Side-chain replacements in a minibinder designed against catechol 1,2-dioxygenase 2 from Enhygromyxa salina

Target sequence: MPGDVITRRGFMGLTLGAASTALTACARDSDPMTSVDAILAGTCEPPPPDGTCTVTAQDIEGPYYLPASPERSELDTVGDEGVALALSGVVTDASCTPLLDTIVEVWHADPSGAYDNSPTMNYRGWVRTGVEGIYAFTTLVPGRYLNGDTLRPSHIHFKVWRDGAPVLTSQIYFADDPQLDDDPWAEPARTVCLERDGEGVSAVFDITLA

Starting binder sequence: EITVKLYIINYKKGISDYLEVDEDIDLDDVDSKTYEIDGEEKTKAELDDEDYFFIAAAYDENGNLLDRETL

This is the structural model for those sequences.
Amino acid sequence: MPGDVITRRGFMGLTLGAASTALTACARDSDPMTSVDAILAGTCEPPPPDGTCTVTAQDIEGPYYLPASPERSELDTVGDEGVALALSGVVTDASCTPLLDTIVEVWHADPSGAYDNSPTMNYRGWVRTGVEGIYAFTTLVPGRYLNGDTLRPSHIHFKVWRDGAPVLTSQIYFADDPQLDDDPWAEPARTVCLERDGEGVSAVFDITLA
Amino acid sequence: EITVKLYIINYKKGISDYLEVDEDIDLDDVDSKTYEIDGEEKTKAELDDEDYFFIAAAYDENGNLLDRETL
Repeated sequence: MPGDVITRRGFMGLTLGAASTALTACARDSDPMTSVDAILAGTCEPPPPDGTCTVTAQDIEGPYYLPASPERSELDTVGDEGVALALSGVVTDASCTPLLDTIVEVWHADPSGAYDNSPTMNYRGWVRTGVEGIYAFTTLVPGRYLNGDTLRPSHIHFKVWRDGAPVLTSQIYFADDPQLDDDPWAEPARTVCLERDGEGVSAVFDITLA
Repeated sequence: EITVKLYIINYKKGISDYLEVDEDIDLDDVDSKTYEIDGEEKTKAELDDEDYFFIAAAYDENGNLLDRETL
């Protein structure tokens, strides 16, 4: 049993991959590119659809939520440097029926790991789903930051609202992030693949409401 | 019918620190009112000097955010 789960990206030390010389010049530990490179070196493949919708679990709000963020699908409003991320998904009920008129609100750290609490509210916003239940944001991959002594993995906080009431607060994580094993909140059901998408990355996270 | 809420947000503490004002405030009076923060009553001008900002947020009868404005 234990040996069956050695899917560690850790065989990345397997060697050297031939393109090693290109990366030698850019070793920046706090750089979001370094975090994304580690994630993309993994073997994550999105599972094929299986026709089921499992209710998405609640998670903590954390200490960085701000109310009344703007309606906004393009979350980098200042032109920061970072890795472009396209996040999307479908909001459904447990019968896999798409839910319209549903607010998906997100907030996350900038590429350096800092949250914007200023009036700009950068990397904060919400969108409303239509008849297909689809939500989508364009942003930058969130940076890592310390919570106490623990470096948090890259993650996105979200709330879902229906009829003016919050119905779900949770977090999205990315597979093969080296910080996942040490994080007290990350769980496989809310961990999705980052996939190369042009010059950036994309992720799909479907939300199922009770 | 429209409900307007005020939020008073501190942006220098490193974590989110905000207050929802729990009364029906006429927006014309925002500058002249005082607000209780950490046991002290302060005006908007004093709070602006202490790295706060104000958001007026309008909600519909179902609680959906319709509009917002930094004051």

All structures and binding effects described here were predicted rather than measured, and experiments might show otherwise.

Variant 1. In a loop of the starting binder, Tyr11, which lay against target Asn117 and Ser118, was changed to Glu. The modelled interface improved greatly, and this variant became the incumbent, the best design so far and the basis for further replacements. Glu11 touched only target Ser118, and binder Ser16 lost a hydrogen bond to the backbone of target Pro63. These losses did not explain the gain, although a flexible, charged side chain may have suited this polar stretch better than a bulky ring.

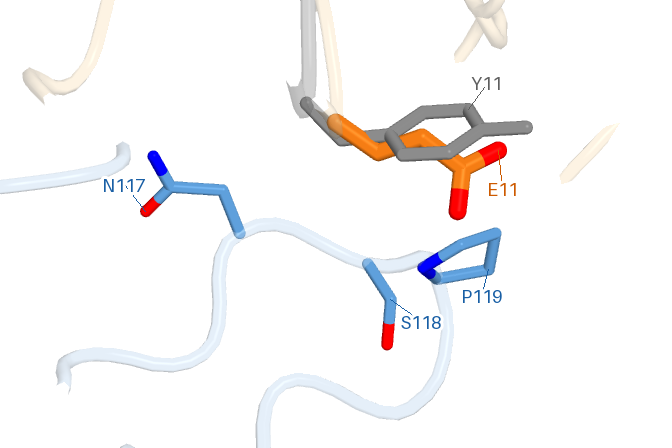
Tyr11 to Glu beside target Asn117, Ser118 and Pro119, with the old side chain in gray, the new one in orange and target residues in blue. Each close-up shows one of several predicted models, with close polar atoms joined by dashes; a bond that most other predictions lack is treated as absent in the text.

Variant 2. The replacements were Ile9 to Ala, Phe53 to His and Arg68 to Lys, all in binder strands. On the target, Ile9 had touched Leu66, Phe53 had covered Asn117 to Pro119, and Arg68 had met Pro70 and hydrogen-bonded to the Ala68 backbone. Predicted binding was far weaker, and the incumbent was kept. The variant could not be placed reliably on the target. Reduced nonpolar surface and loss of the guanidinium group were plausible causes, but could not be separated.

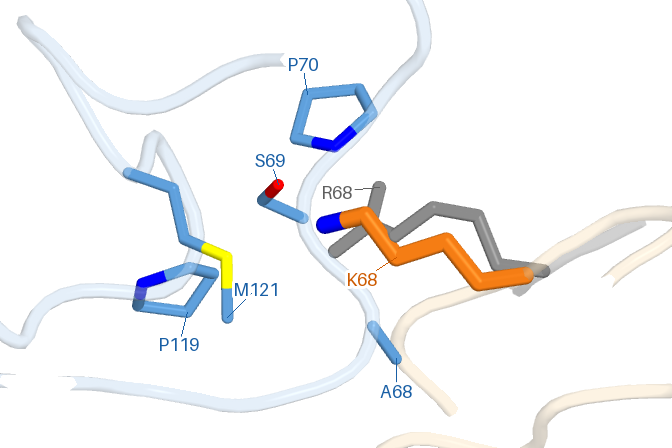
Arg68 to Lys near target Ala68, Ser69, Pro70, Pro119 and Met121, with the variant superposed on the earlier pose.

Variant 3. Ile15 to Ser, Tyr18 to Phe and Leu65 to Tyr were combined. Loop residue Ile15 had touched target Pro63 and formed a backbone hydrogen bond with Asn117. From the strands, Tyr18 had contacted target Pro67, and Leu65 target Ala68 and Trp126. The set was predicted to destabilize the complex severely and was discarded. Ser15 only grazed the target, whereas Phe18 kept its contact and Tyr65 added hydrogen bonds to the backbone of target Ala68 and Ser69. Those bonds apparently could not offset a loosened loop or other costs of the set.

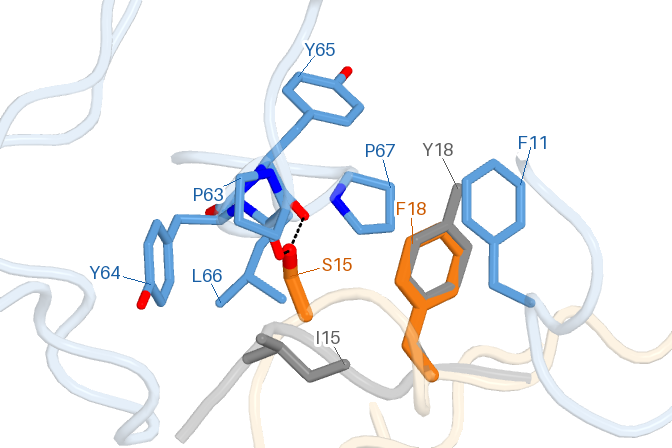
Ile15 to Ser and Tyr18 to Phe near target Phe11 and Pro63 to Pro67, with the old binder superposed on the new pose.

Variant 4. Ile15 to Val was joined by Tyr59 to Gly and Leu65 to Gly. Ile15 had met target Pro63 and Asn117, strand residue Tyr59 had brushed target Ala68, and Leu65 had rested against Ala68 and Trp126. The modelled interface deteriorated, so the incumbent stood. Val15 still reached target Pro63, but binder positions 15 and 16 lost their hydrogen bonds to Asn117, and both glycines made little or no contact. Binder Phe53 gained target Met121. Glycine removes nonpolar surface and tends to destabilize strands, and either effect may have contributed.

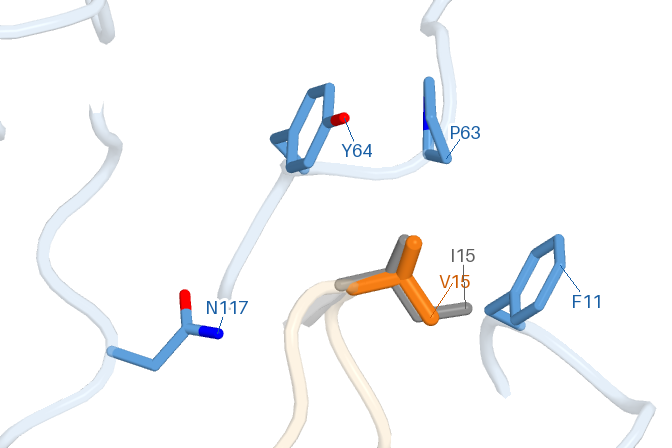
Ile15 to Val near target Phe11, Pro63, Tyr64 and Asn117, with the old binder superposed on the new pose.

Variant 5. This variant carried Tyr59 to Gln, Asn64 to Ser and Arg68 to Phe. Tyr59 had made slight contact with target Ala68, strand residue Asn64 had hydrogen-bonded to the target Gly164 backbone, and Arg68 had engaged target Ala68 and Pro70. It was expected to be a much weaker binder and was dropped. No dependable binding arrangement emerged. Phenylalanine cannot donate a side-chain hydrogen bond and serine has less reach than asparagine, so both backbone attachments may have suffered.

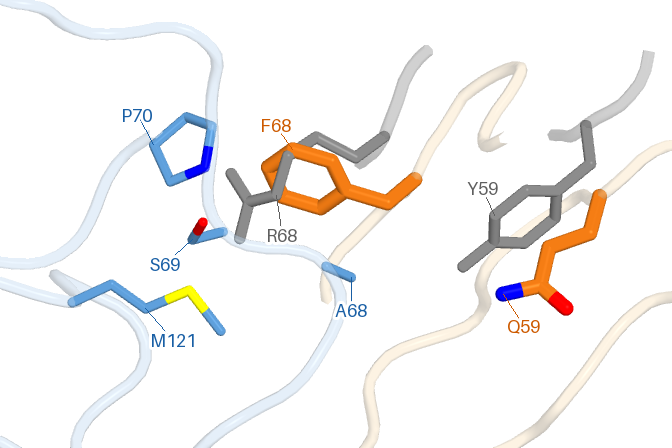
Arg68 to Phe and Tyr59 to Gln near target Ala68, Ser69, Pro70 and Met121.

Variant 6. Gly14 to Leu, Gly63 to Gln and Asn64 to Phe were tested together. The glycines had skimmed target Tyr64 and Gly164, respectively, and Asn64 had bonded to the Gly164 backbone. The combination was predicted to diminish binding and was not retained. Leu14 remained marginal, Gln63 touched target Gly164, and Phe64 traded the hydrogen bond for contact with target Ile103 and Arg128. Binder Tyr18 and Lys33 reached target Gly10 and Asp4, while binder Glu11 and Ser16 lost Ser118 and Asn117. The new contacts seemed a poor exchange for the polar ones.

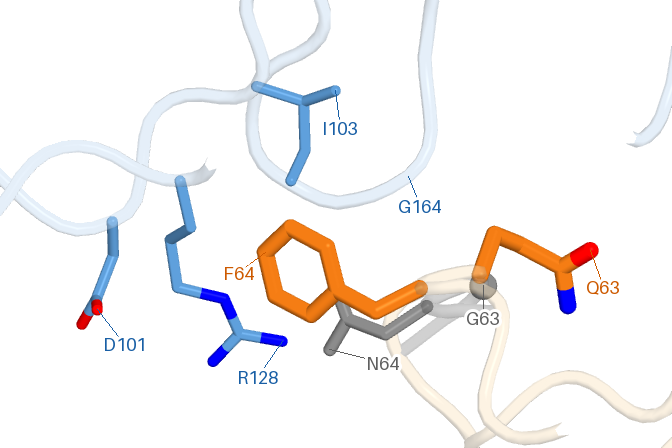
Asn64 to Phe and Gly63 to Gln near target Asp101, Ile103, Arg128 and Gly164, with the old binder superposed on the new pose.

Variant 7. Tyr7 to Lys altered a strand residue lying against target Pro67 and Ala68, and Glu11 to Asn altered the neighbor of target Ser118. Predicted binding was much weaker, leaving the incumbent in place. Both new residues kept the same partners, and binder Phe53 added target Met121, so the contacts offered no explanation. Loss of the ring against proline or the more positive net charge might have mattered.

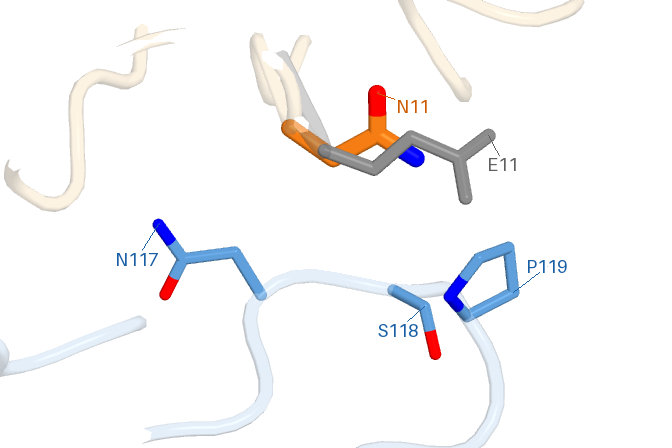
Glu11 to Asn beside target Asn117, Ser118 and Pro119.

Variant 8. Asp31 to Glu concerned a helix residue with no persistent target contact. Predicted binding was essentially unchanged, and the incumbent remained. Glu31 also stayed clear of the target, and a similar charge away from the interface presumably made little difference.

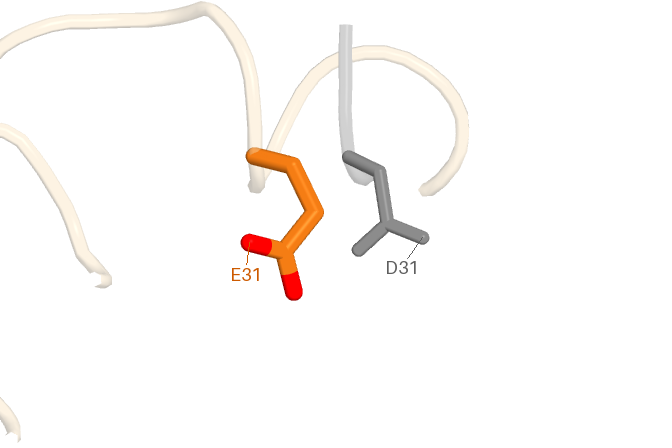
Asp31 to Glu, with no target residue close enough to be drawn.

Variant 9. Leu19 to Glu and Ile55 to Leu changed two strand residues. Leu19 had lain outside the interface, while Ile55 had touched target Met121. The pair was predicted to stabilize the complex and gave the new incumbent. The pose shifted: Glu19 remained out of contact, Leu55 lightly touched target Pro67, Ala68 and Met121, and binder Ser16 lost its hydrogen bond to Asn117. The contacts did not account for the gain, and neither replacement could be credited alone.

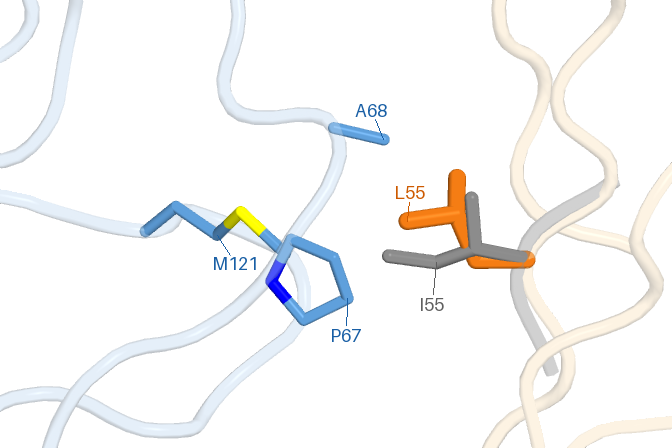
Ile55 to Leu near target Pro67, Ala68 and Met121, with the old binder superposed on the new pose.

Variant 10. Gly14 to Val affected a loop residue that had grazed target Asn117, and Ala56 to Asn a strand residue without lasting contact. The modelled interface deteriorated, and both were set aside. In a shifted pose, binder Val14 and Ser16 hydrogen-bonded to target Asn117, Asn56 stayed out of contact, and binder Arg68 lost target Ser69. The loop may have needed glycine's flexibility, consistent with variant 6, or asparagine may have fitted the strand poorly.

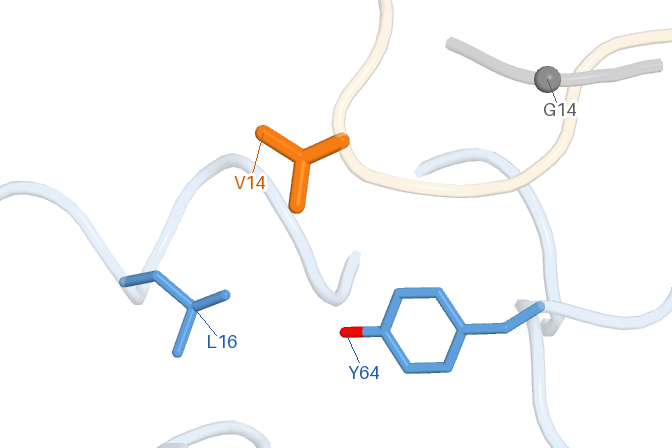
Gly14 to Val near target Leu16 and Tyr64, with the old binder superposed on the new pose.

Variant 11. Ile15 to Glu was tested alone, at a loop position that no longer held a consistent target contact. The variant was expected to bind about as well as the incumbent and was not adopted. The pose moved, bringing Glu15 against target Pro63 and Tyr64 and binder Tyr18 against target Leu66. The added contact may have been offset by the cost of partly shielding a charge from water.

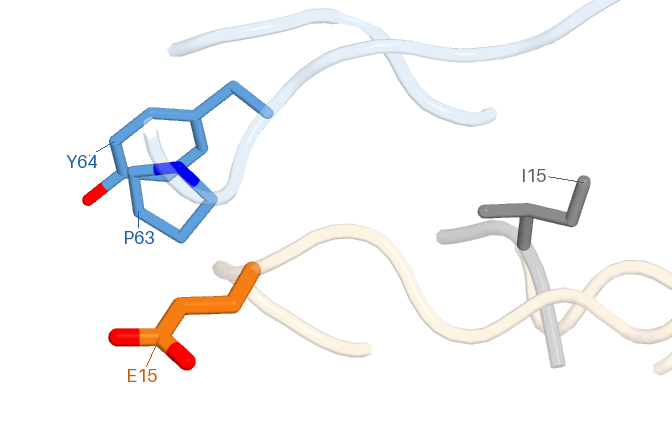
Ile15 to Glu beside target Pro63 and Tyr64, with the old binder superposed on the new pose.

Variant 12. Ile25 to Ser changed a loop residue outside the interface. The modelled interface neither improved nor deteriorated appreciably, and Ile25 was kept. Although the pose shifted, Ser25 did not engage the target either, which probably explained the tolerance.

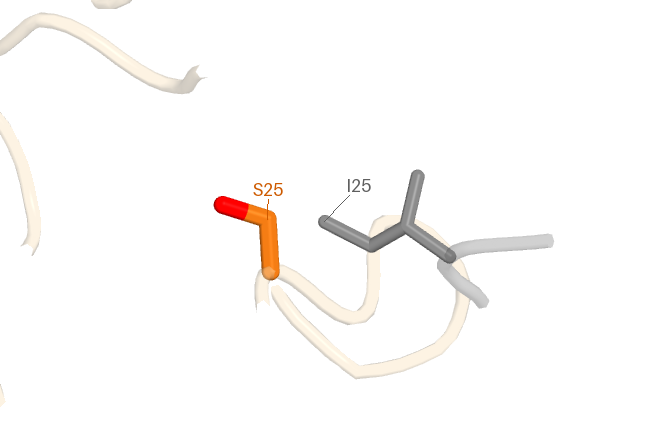
Ile25 to Ser, with the old binder superposed on the new pose and no target residue close enough to be drawn.

Variant 13. Phe53 to Thr replaced the ring resting on target Ser118 and Pro119. This was predicted to diminish binding sharply and was rejected. Thr53 retained only target Pro119, in a shifted pose. Aromatic rings stack well against proline, and the small threonine probably covered too little of this loop.

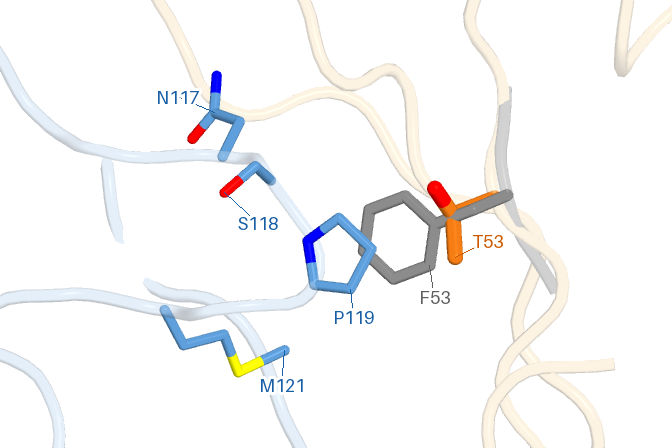
Phe53 to Thr beside target Asn117, Ser118, Pro119 and Met121.

Variant 14. Glu11 to Tyr restored the starting residue where glutamate had been touching target Ser118 and Pro119. Predicted binding was weaker, so Glu11 stayed. Tyr11 returned to target Asn117 and Ser118 without reaching Pro119. Together with variant 1, this showed a preference for glutamate over tyrosine in two backgrounds, perhaps through its charge or flexibility.

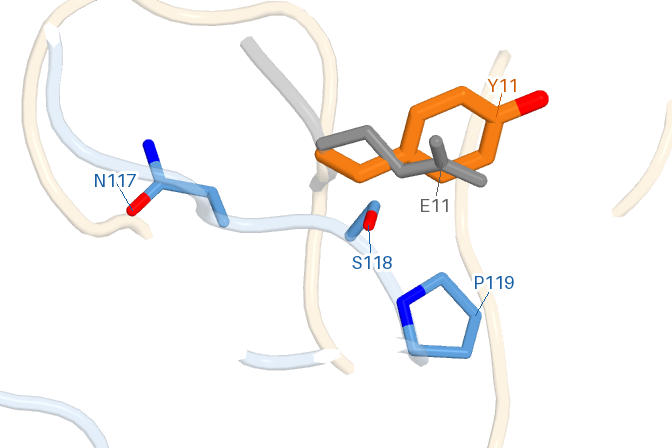
Glu11 to Tyr beside target Asn117, Ser118 and Pro119.

Variant 15. Ile8 to Phe, Ile25 to Gly and Phe53 to Asp were combined. Of the old residues, only Phe53 had held steady contact, with target Ser118 and Pro119. The set was predicted to destabilize the complex greatly and was discarded. Its position on the target was uncertain. A short, charged residue facing proline was a likely cause given variant 13, although the other replacements could have disturbed the binder's fold.

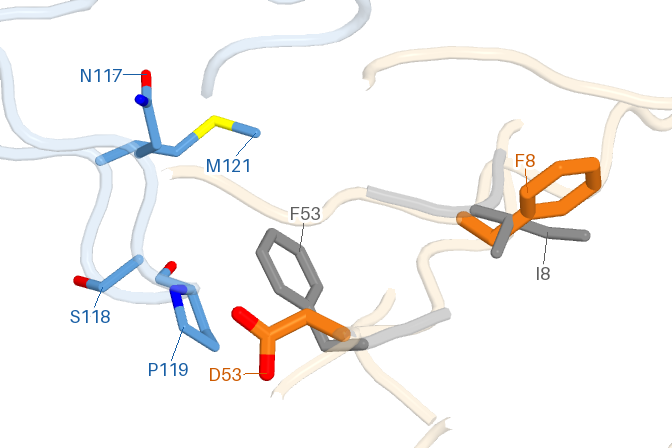
Phe53 to Asp and Ile8 to Phe with target Asn117, Ser118, Pro119 and Met121, the variant being superposed on the earlier pose.

Variant 16. Asn64 to Leu was paired with Arg68 to His. Asn64 had by then only skimmed target Gly164, while Arg68 had bonded to the target Ala68 backbone and lain along Ser69 and Pro70. The modelled interface deteriorated markedly, and the incumbent was retained. The pose shifted, and Leu64 met target Ile103, Trp126 and Arg128. His68 kept the hydrogen bond and target Pro70 but lost Ser69. Arginine's length or charge may therefore have mattered beyond that bond, though Leu64 could equally have been responsible.

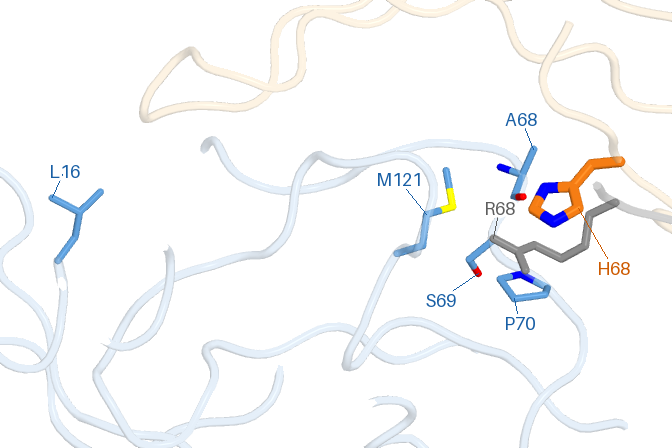
Arg68 to His near target Leu16, Ala68, Ser69, Pro70 and Met121.

Variant 17. The replacements were Ile15 to Glu, Asp22 to Thr and Phe53 to Trp. The two loop residues had lacked regular target contact, and Phe53 had rested on target Ser118 and Pro119. The set was predicted to boost binding, and all three were carried forward. In a shifted pose, Trp53 covered target Ser118, Pro119 and Met121 and hydrogen-bonded to the Asn117 backbone. Glu15 met target Pro63 and Tyr64, binder Tyr18 reached Leu66, and binder Lys12 formed a backbone hydrogen bond with Asn117. Since Glu15 alone had been neutral and Thr22 made no contact, the larger ring and its NH donor were the likeliest cause, though Trp53 was not tested alone.

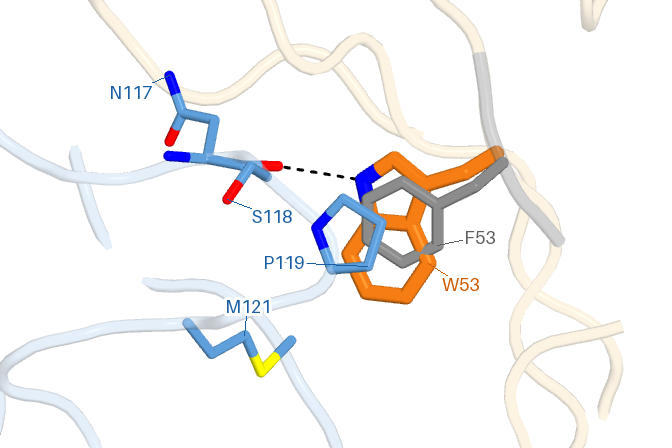
Phe53 to Trp beside target Asn117, Ser118, Pro119 and Met121, with the old binder superposed on the new pose.

Variant 18. Glu19 to Arg, Glu20 to Asp and Gly63 to Gln were made in the binder's strands. Both glutamates had lain outside the interface, and Gly63 had brushed target Gly164. The variant was expected to be a weaker binder and was not kept. The pose shifted, and Gln63 touched target Gly164 while binder Asn64 lost its hydrogen bond there. Arg19 and Asp20 stayed out of contact. Glutamine may have crowded this edge, as it might have in variant 6, but the charge reversal could also have contributed.

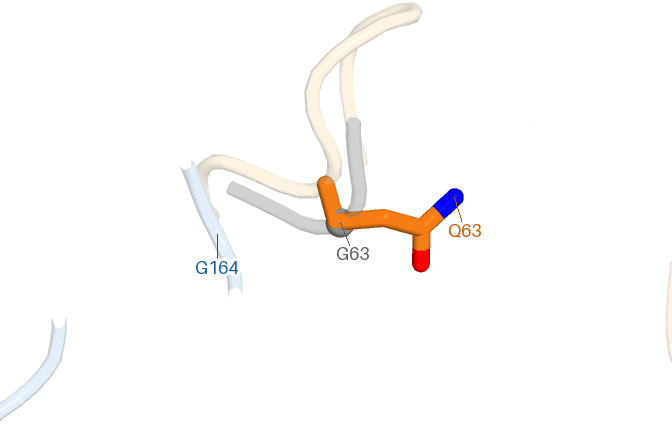
Gly63 to Gln beside target Gly164.

Variant 17 was the best design overall, with a confidently modelled interface and far stronger predicted binding than the start. It carried Tyr11 to Glu, Ile15 to Glu, Leu19 to Glu, Asp22 to Thr, Phe53 to Trp and Ile55 to Leu.

Final binder sequence: EITVKLYIINEKKGESDYEEVTEDIDLDDVDSKTYEIDGEEKTKAELDDEDYWFLAAAYDENGNLLDRETL

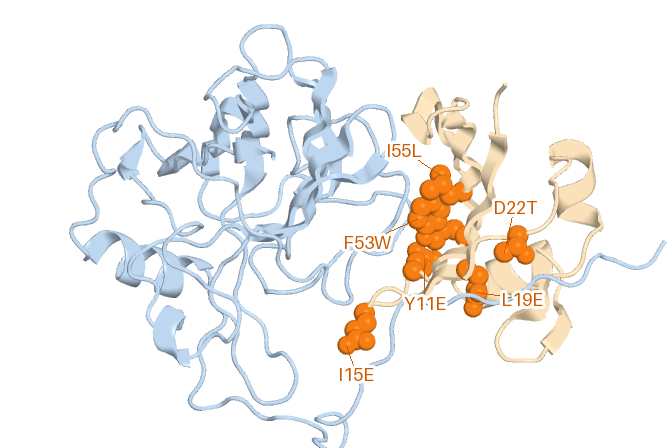
The whole final complex, with the target in pale blue, the binder in pale orange and side chains that differ from the start as orange spheres.

Against the target's Asn117 to Met121 loop, the predictions favored a large aromatic residue at binder position 53, with tryptophan in the best design, and glutamate rather than tyrosine at position 11. Binder Lys12 and Gly14 added backbone hydrogen bonds to target Asn117, and Thr70 touched Pro119.

Along target Pro63 to Pro70, the favored design combined nonpolar contact with hydrogen bonds to the target backbone. Binder Tyr7, Ile9 and Tyr18 covered target Leu66 and Pro67, Glu15 met Pro63 and Tyr64, and Leu65 bridged Ala68 and Trp126. Binder Ser16 bonded to the backbone of target Pro63 to Tyr65, Arg68 to that of Ala68, and Asn64, farther off, to that of Gly164.

The predictions disfavored small side chains at binder position 53 most clearly. They also argued against replacing Arg68 or Leu65, making position 64 hydrophobic, or enlarging Gly14 or Gly63, although this evidence came only from combined replacements. Extra contacts did not in themselves strengthen predicted binding.